# Designing a minibinder for a Mor transcription activator domain

How does a small helical protein hold on to a surface that is both oily and charged? This site on a Mor transcription activator domain-containing protein from Hyphomicrobiales mixes aromatic rings and aliphatic side chains with arginine and lysine, spread over strands, loops and a stretch of helix. Covering the oily parts is generally favorable, but any polar group pulled out of water along the way needs a new partner.

The target sequence: MMTPLAPPPEVMRLAEVIGEPAALALIEAFPGLRIYVPRSPTERIMAAIGAEAAAQLARAYGGEYLKVPAAKQWRVTIYRTRGLSYADIARRVGSTEDGVWRILSRAAMTSPQLDLFDQR

The starting binder, 90 residues long: SLDLLIELIEKRIELYEENLELLKTEEGVIERFQELMEEIEKAIGDDAYEPEVDAMAAEFEKLIAAGDENIGENFIKMLKEQVEKLKAAQ

Predicted starting complex, target first:
């Protein structure tokens, strides 16, 4: 199996502000959306990423719209590493199973998995 | 074509004009505009009409930054102005 892709630059920039787990949660809640980031966090943002990450987001982007990345390729590899089926992954990212397969095939060609633990 | 984007915005304007209580506070206006932005993404796709949506978002930022007591009325006015700009651009 393959390892997840490295987060793309737009995800890395977000993760520098709120951490990678909260960045993933924000992307899952608002994939590809432009969201207004209030200076005081709203219930929708806090429900998605938690109060601490919402406050971090507000400090960095308060009063501005933020384009939340969709990060489909990156999320596909994460979900596959977590064991989700192609059908479940496609549903989560708004793709087809063929689209998921193409993403995973390209990722395998650029980031081959070393699986030393399967030999044990 | 901008027709689908215009239709989505006009539908929301009608909803808001019939339910002004949703626009009483800045938080309410922010939540309503966020719901519209989500509907646009779901109906049209990721980057469709990106310049037009970015322009509308920038106007919304200006609206909130002004801090006007009439935020609900100004929000509806902003949306109507955006619709007129989109119609003129066709």
């Amino acid at each position: 199996m393959m390892t997840p892709l490295a987060p793309p630059p737009e995800v890395m920039r977000l993760a520098e502000v709120i951490g990678e787990p909260a960045a993933l949660a924000l992307i899952e809640a608002f994939p590809g959306l432009r969201i207004y980031v209030p200076r005081s966090p709203t219930e929708r943002i806090m429900a998605a990423i938690g109060a601490e990450a919402a406050a971090q987001l507000a400090r960095a982007y308060g009063g501005e719209y933020l384009k939340v990345p969709a990060a489909k390729q990156w999320r596909v590899t994460i979900y596959r590493t977590r064991g989700l089926s192609y059908a479940d992954i496609a549903r989560r990212v708004g793709s087809t199973e063929d689209g998921v397969w193409r993403i995973l095939s390209r990722a395998a060609m650029t980031s081959p998995q070393l699986d030393l633990f399967d030999q044990r | 074509s901008l027709d689908l984007l215009i239709e989505l915005i006009e539908k929301r304007i009608e909803l808001y004009e019939e339910n002004l209580e949703l626009l009483k506070t800045e938080e309410g206006v922010i939540e309503r505009f966020q719901e519209l932005m989500e509907e646009i993404e779901k109906a049209i796709g990721d980057d469709a009409y990106e310049p037009e949506v970015d322009a509308m978002a920038a106007e919304f930022e200006k609206l909130i930054a002004a801090g006007d007591e009439n935020i609900g009325e100004n929000f509806i006015k902003m949306l109507k102005e955006q619709v007129e700009k989109l119609k003129a651009a066709q």

All structures and binding effects here are computed rather than measured, and could be mistaken. A script picks swaps in the binder, and each candidate is compared with the parent sequence, meaning the best design so far. The starting binder cannot be placed on the target with confidence.

1. The first candidate swaps Glu31 to Val in helix 3 and Glu61 to His in helix 4, removing two negative charges whose contacts are unknown. Predicted binding deteriorates versus the parent sequence. The candidate has no reliable placement either, so contacts cannot explain the drop, and both swaps are discarded.

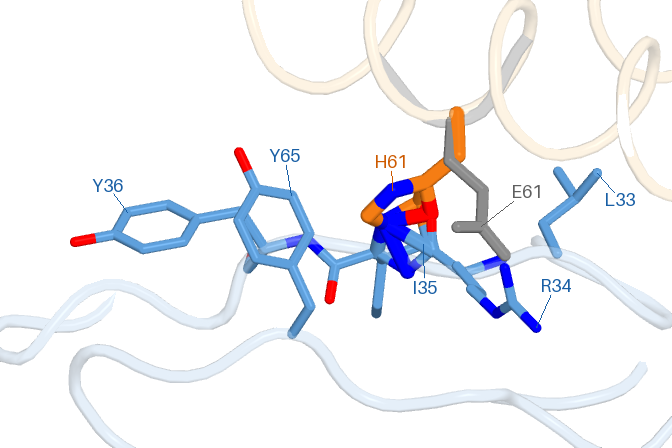
Glu61 to His, with the old binder overlaid on the new pose, the old side chain in gray, the new in orange, and target residues including Arg34, Tyr36 and Tyr65 in blue. In every panel, a dashed line is a polar contact in that particular model; the text counts only contacts that most of the models share.

2. Ile30 to Glu and Glu41 to Gln together move a negative charge along helix 3, again from positions with no assignable contacts. The prediction is a regression from the parent sequence, which stays. No dependable complex emerges, and the two effects cannot be separated.

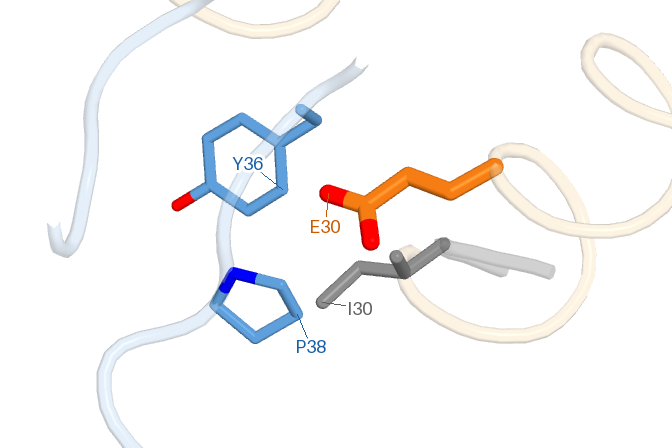
Ile30 to Glu beside target Tyr36 and Pro38.

3. Glu41 to Ser trades a long acid in helix 3, still without known partners, for a small hydroxyl group. The swap is predicted to be favorable for binding and is kept. The binder now has a defined placement, with Ser41 just grazing target Gly32 and Leu33. So light a contact suggests that the benefit comes from shedding glutamate's bulk or charge.

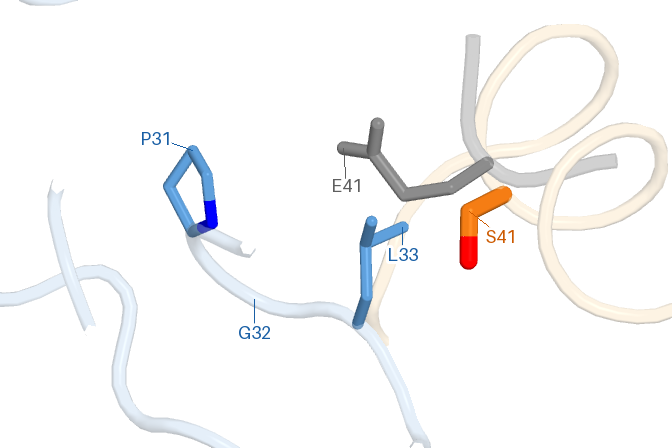
Glu41 to Ser with target Pro31, Gly32 and Leu33.

4. Val53 to Met lengthens a helix 4 side chain that rests against target Arg34. Modelled binding is essentially unaffected, so Val53 stays. Methionine meets the same arginine, and binder Glu50 gains a salt bridge to target Lys67. An extra contact evidently need not bring a net gain.

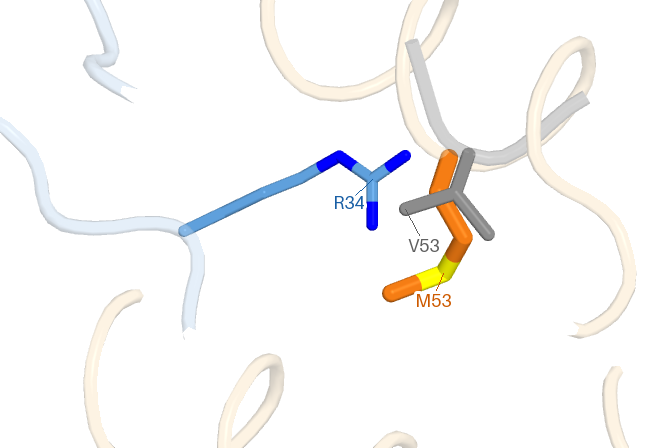
Val53 to Met next to target Arg34.

5. Met37 to Asp in helix 3 comes with Val53 to Trp in helix 4. The methionine lies against target Arg34 and Tyr65, the valine against that same arginine. As I read the prediction, this is a large loss for binding, and the pair is dropped. The placement becomes uncertain. Aspartate may put a charge where nonpolar packing is needed, or tryptophan may be too big.

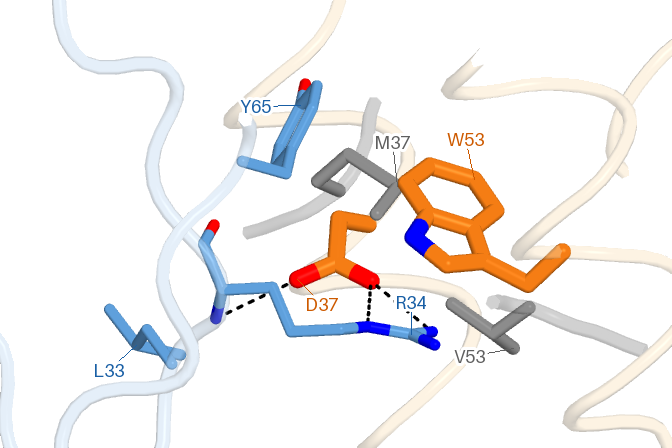
Met37 to Asp and Val53 to Trp with target Leu33, Arg34 and Tyr65.

6. Ile64 to Phe puts a ring on helix 4 where isoleucine touches target Tyr36. Computed binding deteriorates sharply versus the parent sequence, which keeps Ile64. No trustworthy complex remains. Aromatic rings often pair well, but this spot may lack room for a rigid, flat side chain.

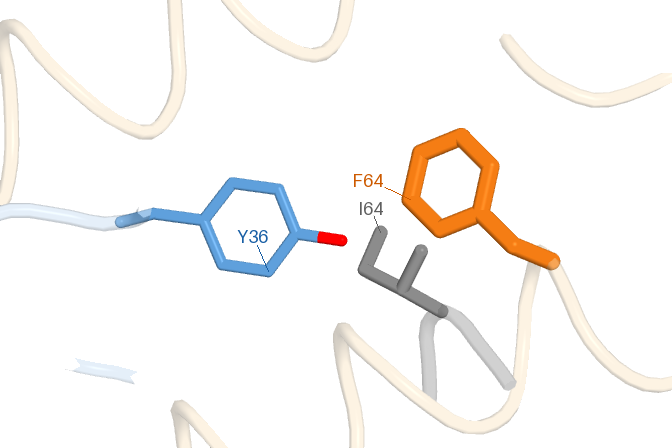
Ile64 to Phe beside target Tyr36.

7. Glu50 to Ser shortens a helix 4 residue that only brushes target Arg34 and Lys67. The prediction shows no real change from the parent sequence, and Glu50 remains. Serine forms a hydrogen bond to target Arg34, which probably replaces one modest polar interaction with another.

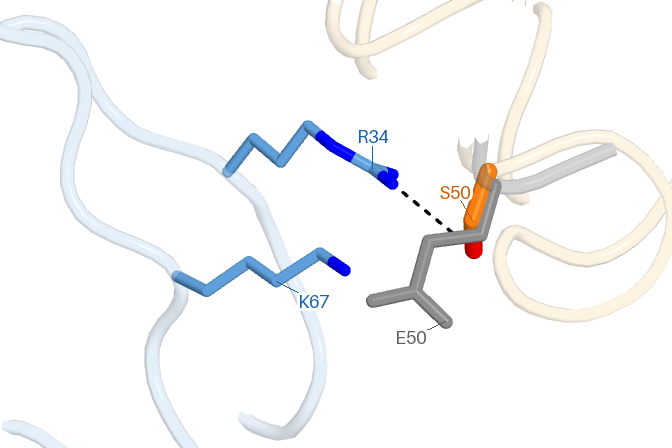
Glu50 to Ser with target Arg34 and Lys67.

8. Gln34 to Asn trims one methylene from a helix 3 amide. The glutamine hydrogen-bonds to the target backbone at Arg34 and Tyr36 and leans on target Ile35. The swap is expected to be unfavorable for binding and is set aside. The binder loses its clear placement, plausibly because the shorter amide cannot reach backbone groups that are held in a strand.

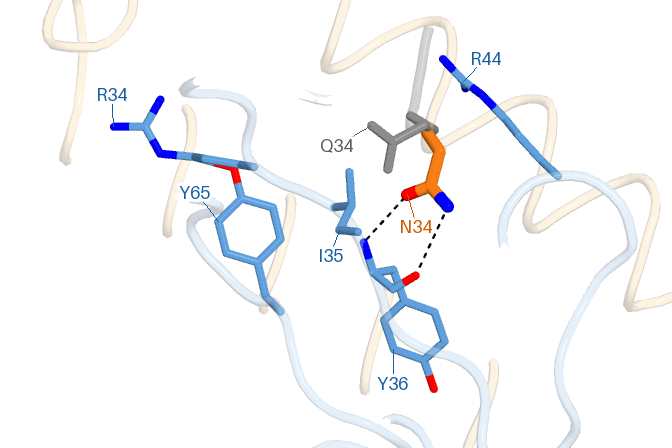
Binder Gln34 to Asn near target Arg34, Ile35 and Tyr36.

9. Phe60 to Tyr adds a hydroxyl to a helix 4 ring nestled against target Tyr36 and Tyr65. Predicted binding suffers badly, so Phe60 stays. There are no reliable new contacts to inspect, but the hydroxyl may crowd its neighbors or end up buried without a hydrogen-bond partner.

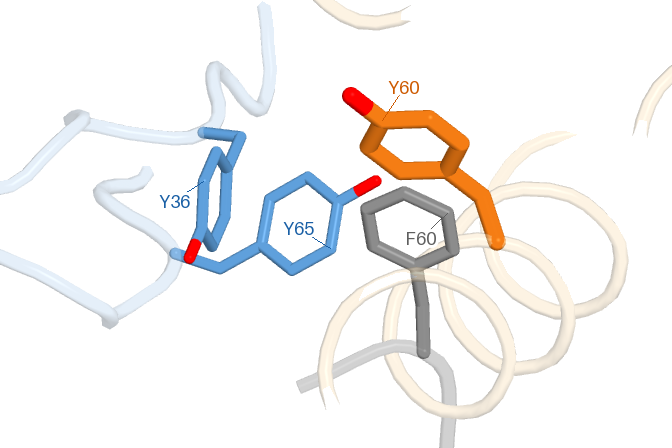
Phe60 to Tyr with target Tyr36 and Tyr65.

10. This candidate combines Ile30 to Val in helix 3 with Glu61 to Phe in helix 4. The isoleucine touches target Tyr36, while the glutamate meets target Glu64 and hydrogen-bonds to the backbone of target Tyr65. I read the computed result as a heavy loss for binding, and neither swap is kept. The complex is no longer well defined, perhaps through thinner packing, the missing hydrogen bond, or both.

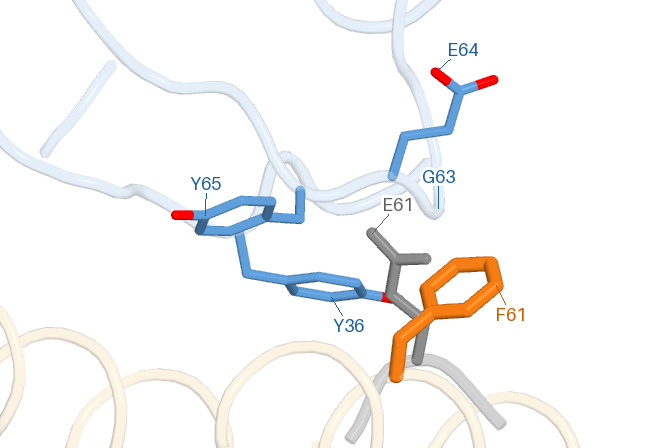
Glu61 to Phe among target Tyr36, Gly63, Glu64 and Tyr65.

11. Asp47 to Glu lengthens a loop residue that forms a salt bridge with target Lys67, and Phe60 to Tyr again alters the ring against target Tyr36 and Tyr65. The prediction is a steep regression from the parent sequence, which stands. No firm placement survives. Tyr60 alone behaved similarly and could account for this, so we learn little about Glu47.

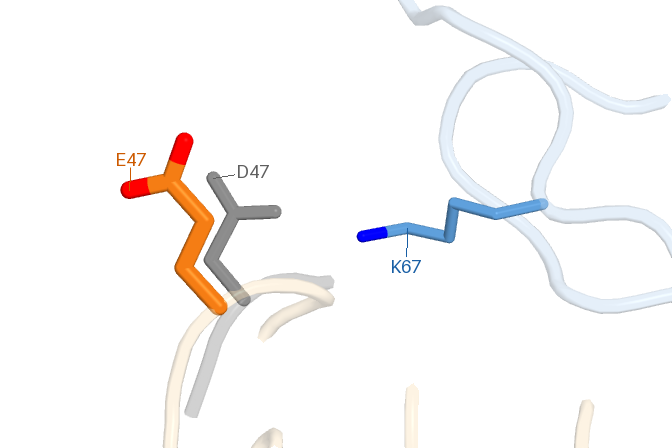
Asp47 to Glu near target Lys67, with the candidate overlaid on the parent's pose.

12. Asp46 to Pro stiffens the loop between helices 3 and 4. The aspartate touches target Gly32 and has a backbone hydrogen bond with target Arg34. The swap is modelled as neutral for binding and is not adopted. Proline shows backbone hydrogen bonds with target Arg34 and Lys67, suggesting that the main chain matters more here than the acid does at this stage.

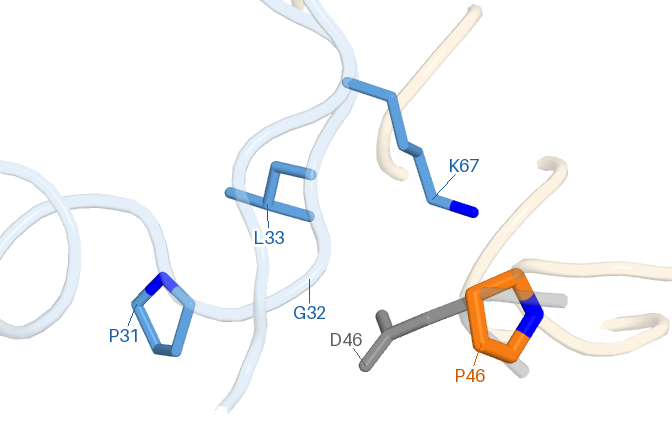
Asp46 to Pro with target Pro31, Gly32, Leu33 and Lys67.

13. Ile64 to Met revisits the helix 4 contact with target Tyr36. Predicted binding is about the same, and Ile64 stays. Methionine settles against the same ring. Its flexible chain can presumably adapt to a space that phenylalanine could not.

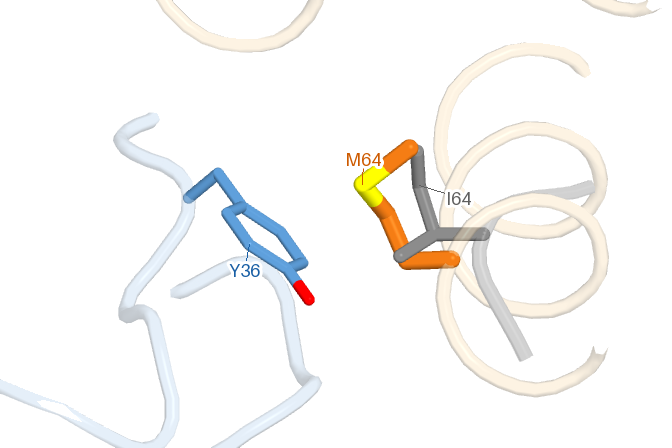
Ile64 to Met beside target Tyr36.

14. Ile30 to Val and Gln34 to Val alter neighboring turns of helix 3. The isoleucine rests on target Tyr36, and the glutamine touches target Ile35 while bonding to the backbone on either side of it. To my eye, the prediction is a major loss for binding, and both are dropped. The placement turns uncertain. Valine's side chain cannot make glutamine's hydrogen bonds, a likely cause, though Val30 may contribute.

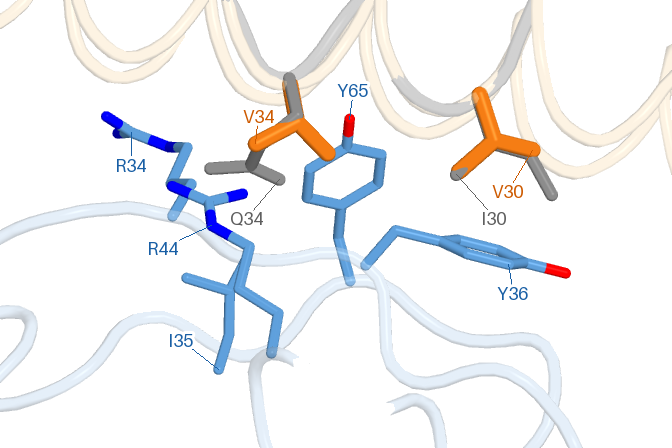
Binder Gln34 to Val and Ile30 to Val, overlaid on the parent's pose near target Arg34, Ile35 and Tyr36.

15. Lys42 to Arg keeps the positive charge at a helix 3 position with no lasting target contact. Predicted binding improves over the parent sequence, and Arg42 is carried forward. It lies against target Leu33, and the binder shifts. Binder Ile30 trades target Tyr36 for Pro38, and binder Phe33 trades target Tyr65 for Tyr36. Binder Gln34 gains packing against target Tyr36 but loses its bond to the backbone of target Arg34. The benefit may come from arginine's broad, flat tip or from this wider resettling.

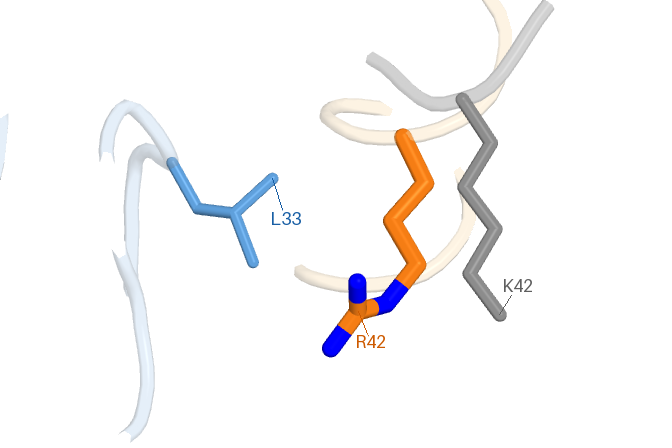
Lys42 to Arg next to target Leu33.

16. Ile30 to Thr in helix 3 is paired with Glu61 to Asp in helix 4. The isoleucine now contacts target Pro38 and Thr42. The glutamate touches target Tyr36 and Gly63, hydrogen-bonds to that tyrosine and forms a salt bridge with target Arg39. The prediction is an improvement on the parent sequence, and both are kept. Thr30 retains the same partners. Asp61 leaves the tyrosine but keeps the salt bridge, fitting against target Arg39 and Gly63, while binder Ala57 gains contact with target Tyr36. The shorter acid may let helix 4 sit closer, although neither swap is tested alone.

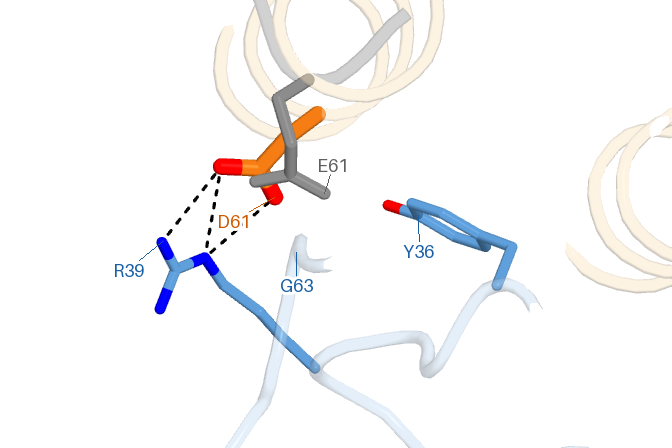
Glu61 to Asp with target Tyr36, Arg39 and Gly63.

17. Asp61 to Gln puts a longer, neutral amide in place of the helix 4 acid that touches target Gly63 and pairs with target Arg39. The swap is computed to be strongly unfavorable for binding, so Asp61 stays. The binder can no longer be placed reliably. Since the similarly sized glutamate was accommodated, lost charge is a likelier cause than added length.

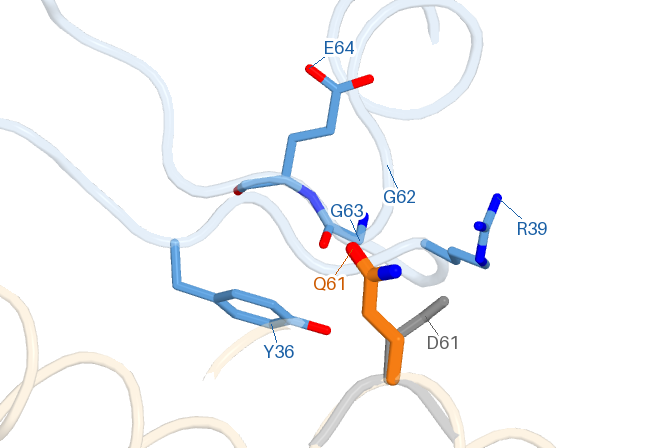
Asp61 to Gln, overlaid on the parent's pose near target Tyr36, Arg39 and Gly63.

18. Glu38 to Lys in helix 3 accompanies Asp54 to Tyr in helix 4. The glutamate lies against target Phe30, Ile35 and Arg44, forming a salt bridge with the last, and the aspartate pairs with target Arg34. Predicted binding suffers severely, and both swaps are rejected. No clear complex remains. Removing two salt bridges while setting a lysine near an arginine is a plausible explanation, but each swap's share is unknown.

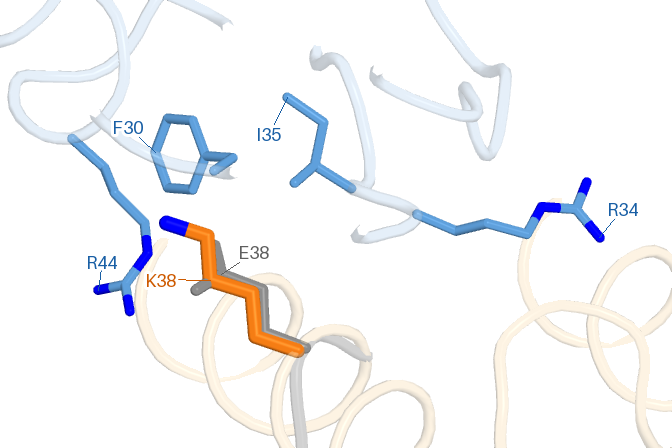
Glu38 to Lys, overlaid on the parent's pose near target Phe30, Arg34, Ile35 and Arg44.

19. Asp3 to Ser in helix 1 and Leu20 to Pro in helix 2 change two residues with no persistent target contact. The way I see the prediction, this is a gain for binding, and both are kept. Neither new residue engages the target steadily, so the contacts do not explain it. Proline usually disrupts helices, which makes this a poor basis for a general rule.

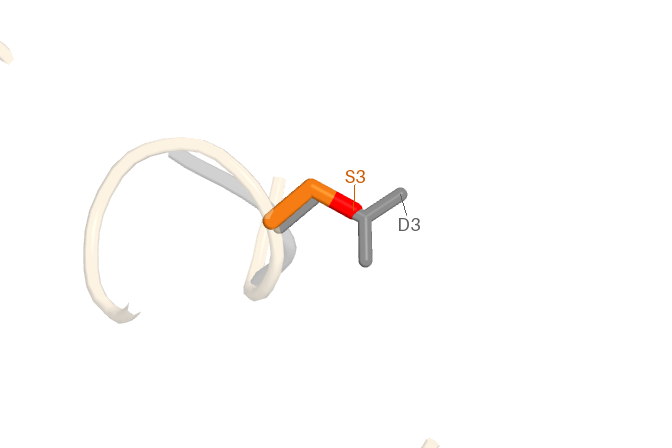
Asp3 to Ser, with no target residue close enough to draw.

The best design overall is candidate 19, which is predicted to bind far better than the start. It carries Asp3 to Ser, Leu20 to Pro, Ile30 to Thr, Glu41 to Ser, Lys42 to Arg and Glu61 to Asp, and its interface is modelled with confidence.

Its sequence: SLSLLIELIEKRIELYEENPELLKTEEGVTERFQELMEEISRAIGDDAYEPEVDAMAAEFDKLIAAGDENIGENFIKMLKEQVEKLKAAQ

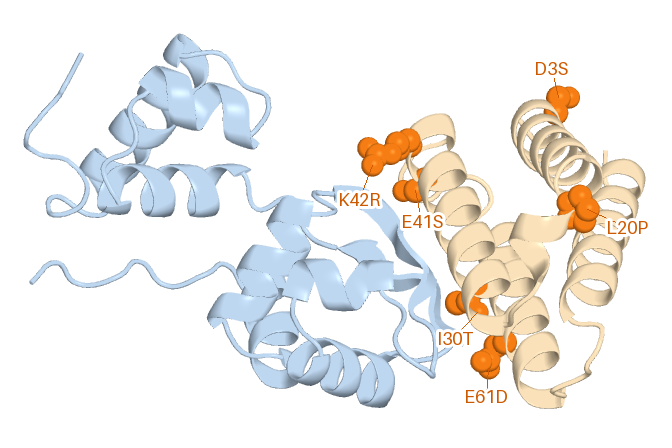
The whole final complex, with the target in pale blue, the binder in pale orange and side chains that differ from the start as orange spheres.

The predictions favor a binder whose helices 3 and 4 offer a nonpolar center edged with acids. In the center, binder Phe33, Met37, Val53, Ala57 and Phe60 cover the target's Tyr36 and Tyr65. Around it, binder Glu35 and Glu38 pair with target Arg44, binder Glu50 and Asp54 with target Arg34, binder Asp46 with target Lys67, and binder Asp61 with target Arg39. The acid at 61 has the clearest support, whereas those at 46 and 50 were replaceable before the binder shifted.

Along helix 3, the predictions favor glutamine at 34 to reach the target backbone, a small serine at 41, which also bonds to that backbone in the final model, and arginine at 42 against target Leu33. Threonine suits binder position 30, at least alongside Asp61, and methionine is tolerated at 53 and 64. The changes to avoid in the binder are shortening Gln34, adding a hydroxyl to Phe60, placing phenylalanine at 64 and neutralizing 61. On the weaker evidence of paired swaps, the predictions also favor keeping Met37 nonpolar, position 53 modest in size, and the acids at 38 and 54 facing their target arginines.